Lecture Notes: Designing a Small Helical Binder Against DprA

The target is the DNA-protecting protein DprA, which helps bacteria take up DNA by protecting incoming single strands; the sequence below may be only one domain of it. The binder is a minibinder of 75 residues. Both the structures and the binding outcomes here are computed, not measured, and experiments would be needed to confirm them.

The target sequence: MKRHHKLLKLIYAGFTTQELHKIYNVYHSFDLNFLQLKPILRQILNCHERTLDNKLSKFQNLKIKMLIEELENKEITPIYFDSEVYPRLLLEIYDYPFVLFAKGNINLLNYTNALAIVGSRDATHYTADALDQIVPELIKNNIYIVSGLAKGADNYAHLACNFYGGHTIGVLAYGHDFIYPAETALIRRLMEKRHIVISEYPPTTPIQKFRFPERNRIISGLAQGILITEAKERSGSLITLDQGLEQNRNIYCLPGPIVHELSAGCNKRIKEGAKLVQCTHDIIEDYFFPDISKN
The starting binder: MGRIISSEVREDGDDVIVRLFSEDGEVLTDRVPVDSPTQSAVNLQRIFLALESDPGLYDDLLRRLREAVERVKSR

Modelled complex:
């Protein structure tokens, strides 16, 4: 565990995942003397000198024992990128997080197959009804449901998964100390006990708009495919679909009536090559299911 | 609210009714339309959270709920 202490402190000191990747690409380690490396770090990170000075000062002042104690008291487990339980699919993305702060059943991160289900914050009962048809067969095929604990489609995805007895992963755009939005607070509390909630961020990291696109890459990166249930043509929920496409993931959309604005985004993406989903088979036919008899 | 000691799952037409009881009587009740279980699950969150400290009763209730929904759907 000592080899991860510096990485954890770097994250708490405010080094971004992009900055950590720049360091790791050069050194393949975070167990470094960062004060000695400051001139090289300035060059590698191409950052303002005062910003680097502030981060390194905070890094030096952080007490690792206090960070670990805080996490333990909050029942949050840091899952490091080189741990056996770190999701293997997530390592495939260009900008994978080096630590996931997890609350709940950690063993759920050792999954094989997952589908991200996302969509409009204003998703209608069409999303709920479609998930009642799709989710039971996903669960029978041991496909985990990944979403972002937002209102609307995310909320329906988590609720459907829980009702039908599956496993779901919630990905926060902020630290575990913050409960947002109110509509998902209850399912989130249940998931923290029965399922799993993860964040790239330390517990005290506040809610900021720019963190939602950062979070969305983790949602798509955790799954072989992404299903959008309802979206306006210019919906922010389509960002997750675009990130999944960049990550070489399968892209699924529900069709909808042309007169409904919440169908326009999905219908457009189907015209552009996303797979039109009418039933669960349209999704699971693209998944690999390992032979249960060992070789 | 008092400690939950039992629960009831009852079919009522195209719906399933869930009731939770403490020693002092009924403390929560909700209705699950069979054709919209996921849409109704928002209301069920209060039911599941009331059982958060009793995993056995939680798992048993969830199983009975799914079974009741399936029985009504197959009519």
């Amino acid at each position: 565990m000592k080899r991860h202490h510096k990485l954890l402190k770097l994250i708490y000191a405010g080094f971004t995942t992009q900055e950590l990747h720049k360091i790791y690409n050069v050194y393949h380690s975070f167990d470094l003397n960062f004060l000695q490396l400051k001139p090289i770090l300035r060059q590698i990170l191409n950052c303002h000198e005062r910003t680097l000075d502030n981060k390194l000062s905070k890094f030096q002042n952080l007490k690792i024992k206090m960070l670990i104690e805080e996490l333990e008291n909050k029942e949050i487990t840091p899952i490091y990128f080189d741990s056996e339980v770190y999701p293997r699919l997530l390592l495939e993305i260009y900008d994978y997080p080096f630590v996931l702060f997890a609350k709940g059943n950690i063993n759920l991160l050792n999954y094989t197959n997952a589908l991200a289900i996302v969509g409009s914050r204003d998703a209608t009962h069409y999303t709920a009804d479609a998930l009642d048809q799709i989710v039971p067969e996903l669960i029978k095929n041991n496909i985990y449901i990944v979403s972002g604990l937002a209102k609307g489609a995310d909320n329906y995805a988590h609720l459907a998964c829980n009702f039908y007895g599956g496993h779901t992963i919630g990905v926060l755009a902020y630290g575990h100390d913050f409960i947002y939005p109110a509509e998902t607070a209850l399912i989130r509390r249940l998931m923290e006990k029965r399922h799993i909630v993860i964040s790239e961020y330390p517990p005290t990291t506040p809610i900021q708009k720019f963190r939602f696109p950062e979070r969305n890459r983790i949602i798509s990166g955790l799954a072989q495919g992404i299903l959008i249930t309802e979206a306006k043509e210019r919906s922010g929920s389509l960002i997750t679909l675009d990130q999944g496409l960049e990550q070489n993931r399968n892209i699924y959309c529900l069709p909808g009536p042309i007169v409904h604005e919440l169908s326009a985004g999905c219908n457009k993406r189907i015209k552009e090559g996303a797979k039109l989903v009418q039933c669960t088979h349209d999704i699971i036919e693209d998944y690999f299911f390992p032979d249960i008899s060992k070789n | 609210m008092g400690r939950i000691i039992s629960s009831e799952v009852r079919e009522d037409g195209d719906d399933v009714i869930v009731r939770l009881f403490s020693e002092d009587g009924e403390v929560l009740t909700d209705r699950v339309p069979v054709d919209s279980p996921t849409q109704s699950a928002v209301n069920l969150q209060r039911i599941f959270l009331a059982l958060e400290s009793d995993p056995g009763l939680y798992d048993d209730l969830l199983r009975r709920l799914r079974e009741a929904v399936e029985r009504v759907k197959s009519r």

Two binder helices carry most of the starting interface. On the first, T38 sits against the target's A128, Y156 and A160 and hydrogen-bonds to the target's D132 through both its backbone and its side chain. Its neighbor P37 touches D132 and F163 of the target. Further along, A41, V42, Q45, F48 and L49 face a largely greasy stretch of the target that includes L159, L186 and L190. The loop after this helix holds E52, which forms a salt bridge with the target's R189. On the second helix, L62, L65 and R66 gather around the target's F163, while D59 forms a salt bridge with the target's R194. This starting design is the first reference, and each candidate is compared with the reference of the moment.

In this binder, E52D is not predicted to alter binding. Position 52 lies in the loop between the two interface helices. In the reference, E52 pairs with the target's R189; in the candidate, D52 rests against the target's K193 instead. Both side chains are negative and both target residues are positive, so one favorable contact may simply stand in for another. The reference keeps E52.

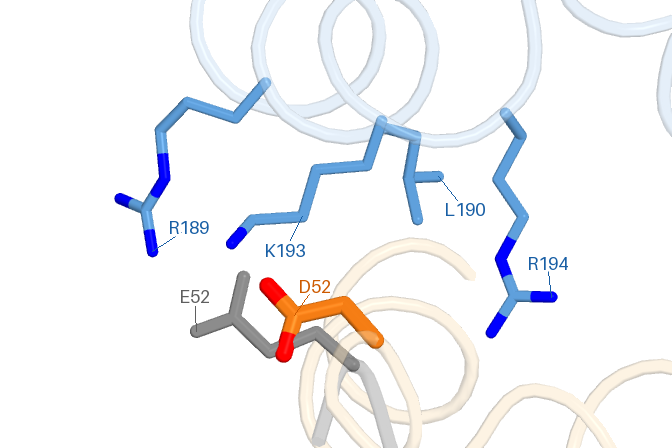
Close-up of E52D, with the old side chain gray, the new one orange, and the target's R189, L190, K193 and R194 blue. These views use one predicted model apiece and draw its polar contacts as dashes; the text goes by what most predictions agree on, which may be fewer bonds.

According to the structural model, P37V increases predicted binding to the target. This position is on the first helix, where P37 touches the target's D132 and F163. V37 keeps the contact with F163, adds one with the target's Y164, and gains a hydrogen bond from its own backbone to D132. A likely reason is that proline's ring limits what its backbone can hydrogen-bond to, a limit valine doesn't have. P37V is carried into the new reference.

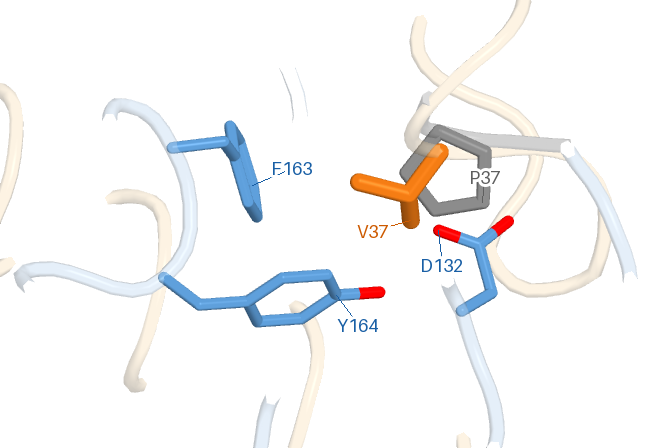
Close-up of P37V with the target's D132, F163 and Y164.

Let's talk about L49I+L65W. The pair is predicted to help binding to the target. On the first helix, L49 makes only slight contact with the target's L186 and R189, while I49 settles against both and also reaches L190. On the second helix, L65 and W65 both lie against the target's F163, but tryptophan brings a larger, aromatic surface, which may suit that aromatic partner. Elsewhere there are trades: Q39 gains a hydrogen bond to the target's Y156 and loses one to D129, and Y58 loses one to N162. Because the two mutations arrive together, this candidate can't divide the credit between them. Both enter the reference.

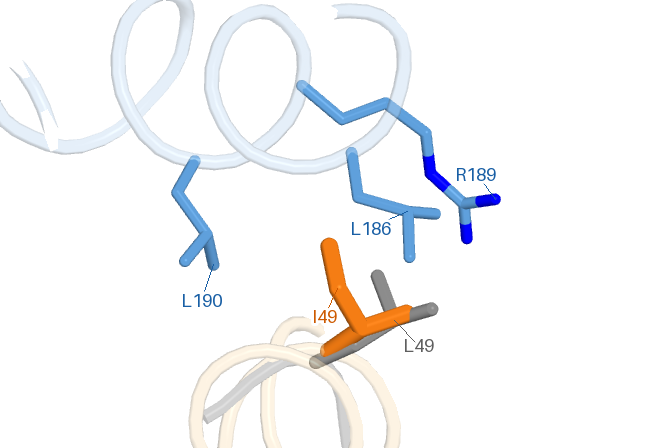
Close-up of L49I with the target's L186, R189 and L190.

For the binder carrying L62V, association with the target is predicted to be strongly disfavored relative to the reference. L62 is on the second helix, packed against the target's F163. V62 has no lasting contact with the target at all. Valine is smaller than leucine, so it probably fails to fill the space beside F163. The reference keeps L62.

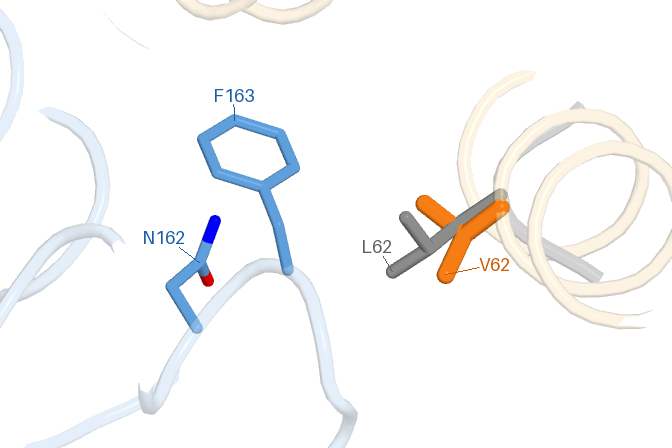
Close-up of L62V with the target's N162 and F163.

Introducing E52R into the binder raises its predicted affinity for the target. In the loop, E52 forms its salt bridge with the target's R189; R52 reverses the charge and holds no steady contact with the target. The binder also shifts its position. V37 regains contact with the target's F163 and V42 now touches Y156 and L159, while Q39 loses a hydrogen bond to H125 and A41 loses its contacts with L159 and F163. The new contacts of V42 may help, but nothing at position 52 itself explains the gain. E52R joins the reference.

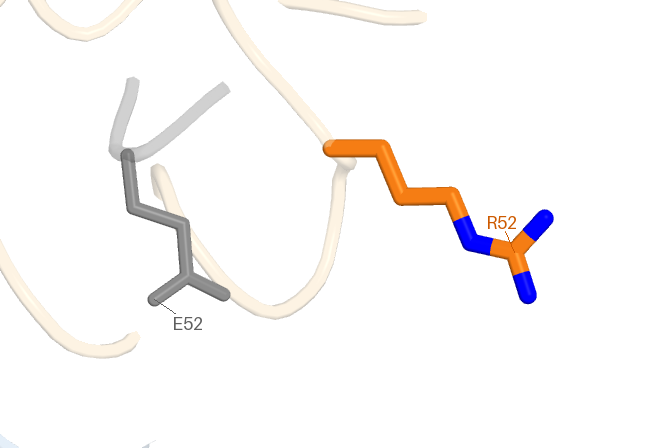
Close-up of E52R, with the old binder laid onto the new pose.

Our calculations indicate that P55I+W65N disfavors complex formation with the target. Both positions are on the second helix. P55 touches the target's L186 and R189, and I55 keeps those contacts and adds L190. N65 still touches the target's F163, as W65 does, but asparagine is small and polar where tryptophan is large and aromatic, which may make it a poorer partner. The two mutations are not separated here, so the predicted loss can't be pinned on either. The reference keeps P55 and W65.

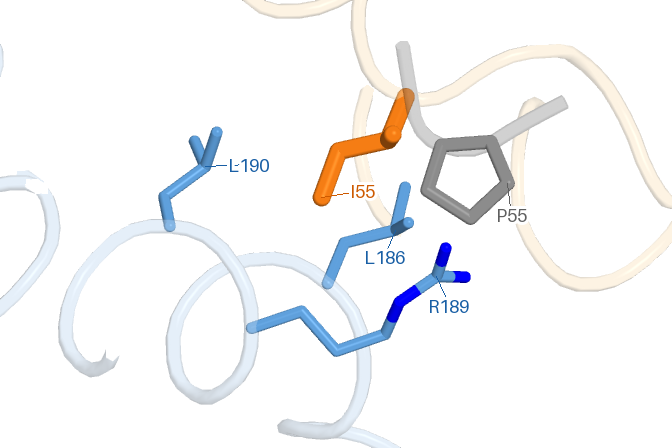
Close-up of P55I with the target's L186, R189 and L190.

In this binder, I49E is predicted to reduce binding sharply. On the first helix, I49 lies against the target's E183 and L186. E49 keeps only L186, and the binder's position shifts, with Q39 exchanging its hydrogen bond to the target's Y156 for one to H125. A negative side chain is a doubtful choice here, next to a greasy leucine and close to an acidic residue that would tend to repel it. The reference keeps I49.

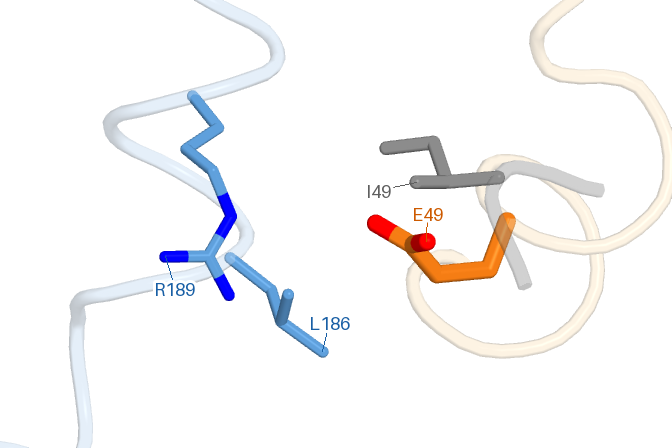
Close-up of I49E with the target's L186 and R189, the old binder laid onto the new pose.

According to the structural model, W65I greatly decreases predicted binding to the target. Both W65 and I65, on the second helix, touch the target's F163, so the list of contacts at this position hardly changes. What does change is the side chain: isoleucine is smaller and has no aromatic ring, and that may be what costs the candidate. On the first helix, V42 also loses its contacts with the target's Y156 and L159. The reference keeps W65.

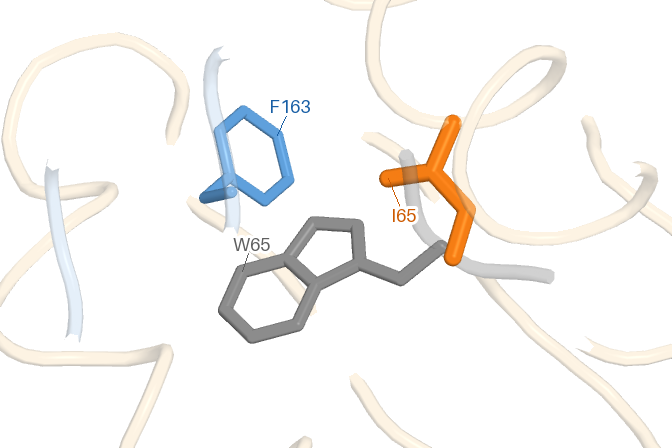
Close-up of W65I with the target's F163.

Let's talk about D35E. It is predicted to hurt binding to the target badly. This residue is in the loop just before the first helix, where D35 only grazes the target's D132 and Y164. E35 carries the same charge on a slightly longer side chain and only grazes D129 and D132. Nearby, V37 loses its contact with Y164, and Q39 gives up its contact and hydrogen bond with Y156 for a hydrogen bond to H125. These changes accompany the predicted loss, but they don't clearly explain its size. The reference keeps D35.

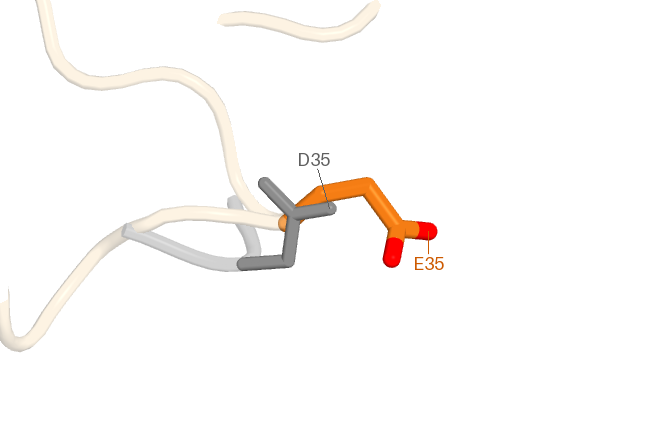
Close-up of D35E, with the old binder laid onto the new pose.

For the binder carrying R66L, association with the target is predicted to be heavily disfavored compared with the reference. R66 is on the second helix and lies against the target's F163. For L66 the model doesn't settle on a placement it can be sure of, so there are no new contacts to interpret. Leucine is greasy but lacks arginine's positive charge and polar end, and that loss may matter. The reference keeps R66.

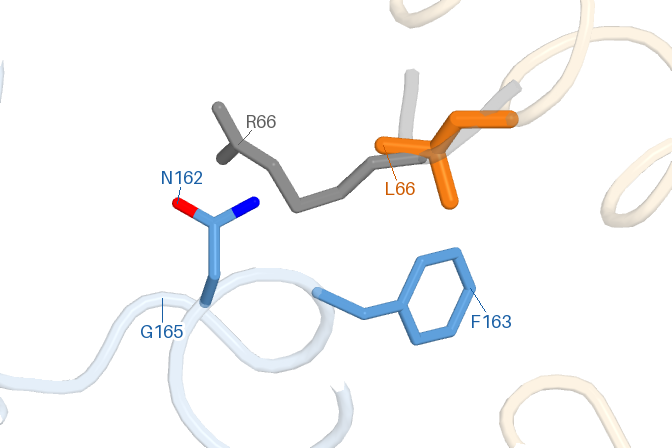
Close-up of R66L with the target's N162, F163 and G165.

Introducing W65L into the binder greatly lowers its predicted affinity for the target. This mutation returns position 65 to its starting residue while leaving the rest of the reference alone. L65 still touches the target's F163, but without an aromatic ring, which again may be the weakness. The binder shifts, and Q45 on the first helix loses hydrogen bonds to the target's N155 and to the backbone of E183 and L186. In the present reference, then, tryptophan at 65 is predicted to matter in its own right. The reference keeps it.

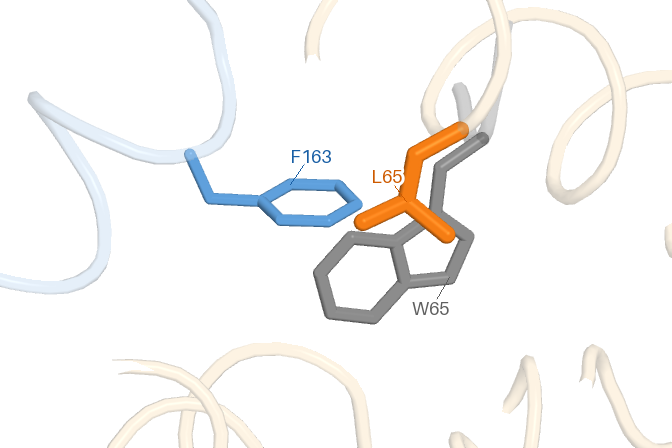
Close-up of W65L with the target's F163, the old binder laid onto the new pose.

Our calculations indicate that R66M strongly disfavors complex formation with the target. R66 touches the target's F163 from the second helix. As with leucine, the model gives no dependable placement for the methionine candidate. Methionine is long and flexible but uncharged, so the result fits the idea that arginine's charge or polarity is useful here, though without contacts that remains a guess. The reference keeps R66.

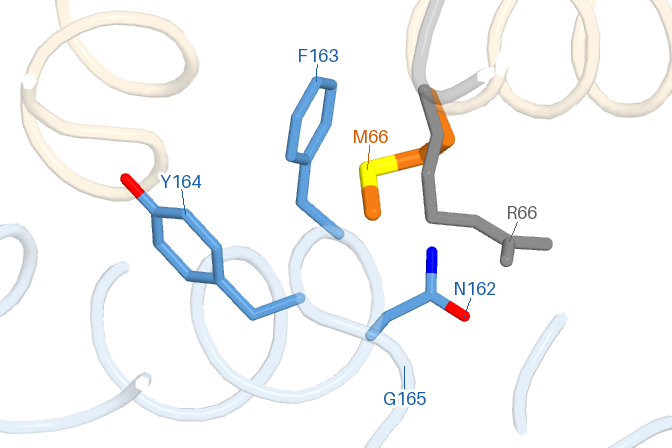
Close-up of R66M with the target's N162, F163, Y164 and G165, the variant laid onto the earlier design's pose.

In this binder, T38V is predicted to reduce binding by a large margin. T38, on the first helix, touches the target's A128, Y156 and A160 and hydrogen-bonds to D132 through both backbone and side chain. V38 keeps all three contacts and the backbone bond, but the side-chain bond is gone. Valine is close to threonine in size and lacks its hydroxyl group, so that missing bond is the likeliest cause. P55, on the second helix, also loses its contacts with the target's L186 and R189. The reference keeps T38.

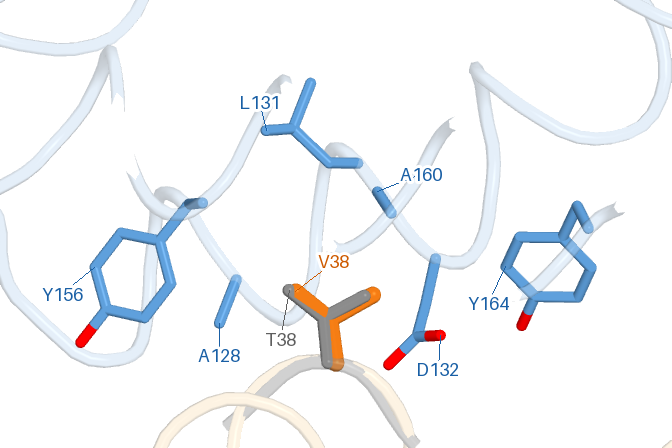
Close-up of T38V with the target's A128, L131, D132, Y156, A160 and Y164.

According to the structural model, D35R+F48Y leaves predicted binding to the target about the same. R35, in the loop, still only grazes the target's D132, despite the reversed charge. Y48, on the first helix, lies against the target's L186 just as F48 does; the added hydroxyl leaves the aromatic ring in place. Elsewhere, Y58 gains a contact with the target's L190 and Q45 loses a hydrogen bond to the backbone of L186. The two mutations could be neutral separately or could offset each other. The reference keeps D35 and F48.

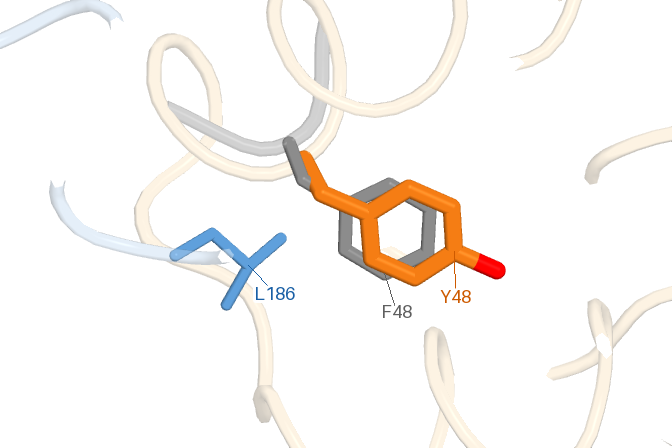
Close-up of F48Y with the target's L186.

Let's talk about W65M. It is predicted to hurt binding to the target severely. M65 touches the target's F163 from the second helix, as W65 does, but methionine has no aromatic ring to offer. On the first helix, Q39 loses its contact with the target's Y156, and V42 loses its contacts with Y156 and L159. Contact with F163 alone is evidently not enough in these predictions. The reference keeps W65.

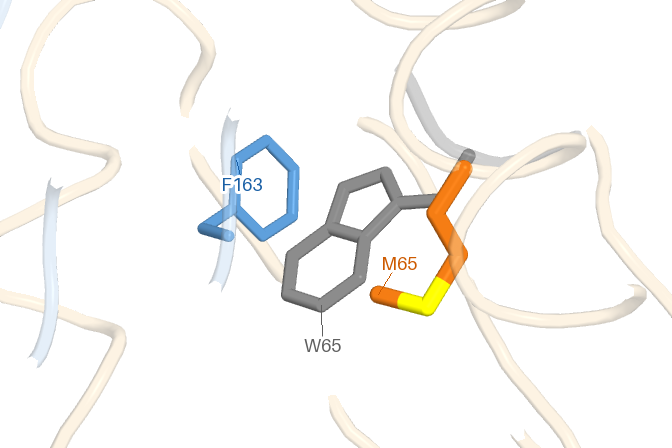
Close-up of W65M with the target's F163, the old binder laid onto the new pose.

The best design overall is the binder carrying P37V+L49I+E52R+L65W, which is predicted to bind far better than the starting design.

The best binder: MGRIISSEVREDGDDVIVRLFSEDGEVLTDRVPVDSVTQSAVNLQRIFIALRSDPGLYDDLLRRWREAVERVKSR

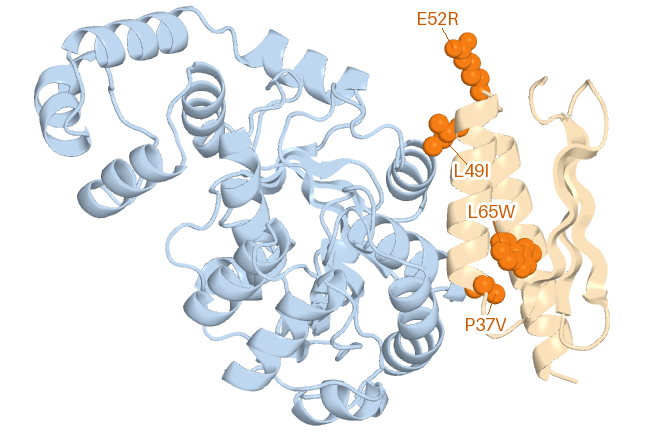
The whole final complex, with the target pale blue, the binder pale orange, and the side chains that differ from the start shown as orange spheres.

What does this target want from a binder? The predictions favor a first helix that hydrogen-bonds to the target's D132. Threonine at 38 does this with backbone and side chain together, and valine there, without the hydroxyl, is best avoided. At 37, valine is favored over proline.

Around the target's F163, they favor a close-fitting second helix: leucine rather than valine at 62, tryptophan at 65, and arginine at 66. Isoleucine, leucine and methionine all do badly at 65; asparagine was tried only alongside P55I, so its own effect is uncertain. At 66, avoid the uncharged leucine and methionine.

Near the target's E183 and L186, position 49 wants a greasy side chain and not glutamate. Isoleucine serves well, though its advantage over leucine was never separated from the gain at 65. An aromatic residue at 48 suits L186, and tyrosine looks tolerable there, with the caution that it was tested only with D35R.

The loops are harder to read. At 52, arginine is favored even though it touches nothing steadily, so a salt bridge visible in a model isn't always worth protecting. At 35, avoid glutamate, but don't conclude that the position needs a particular charge. Finally, Q45 and D59 make polar contacts with the target in the best design; neither was mutated, so keeping them is a sensible default, not a tested rule.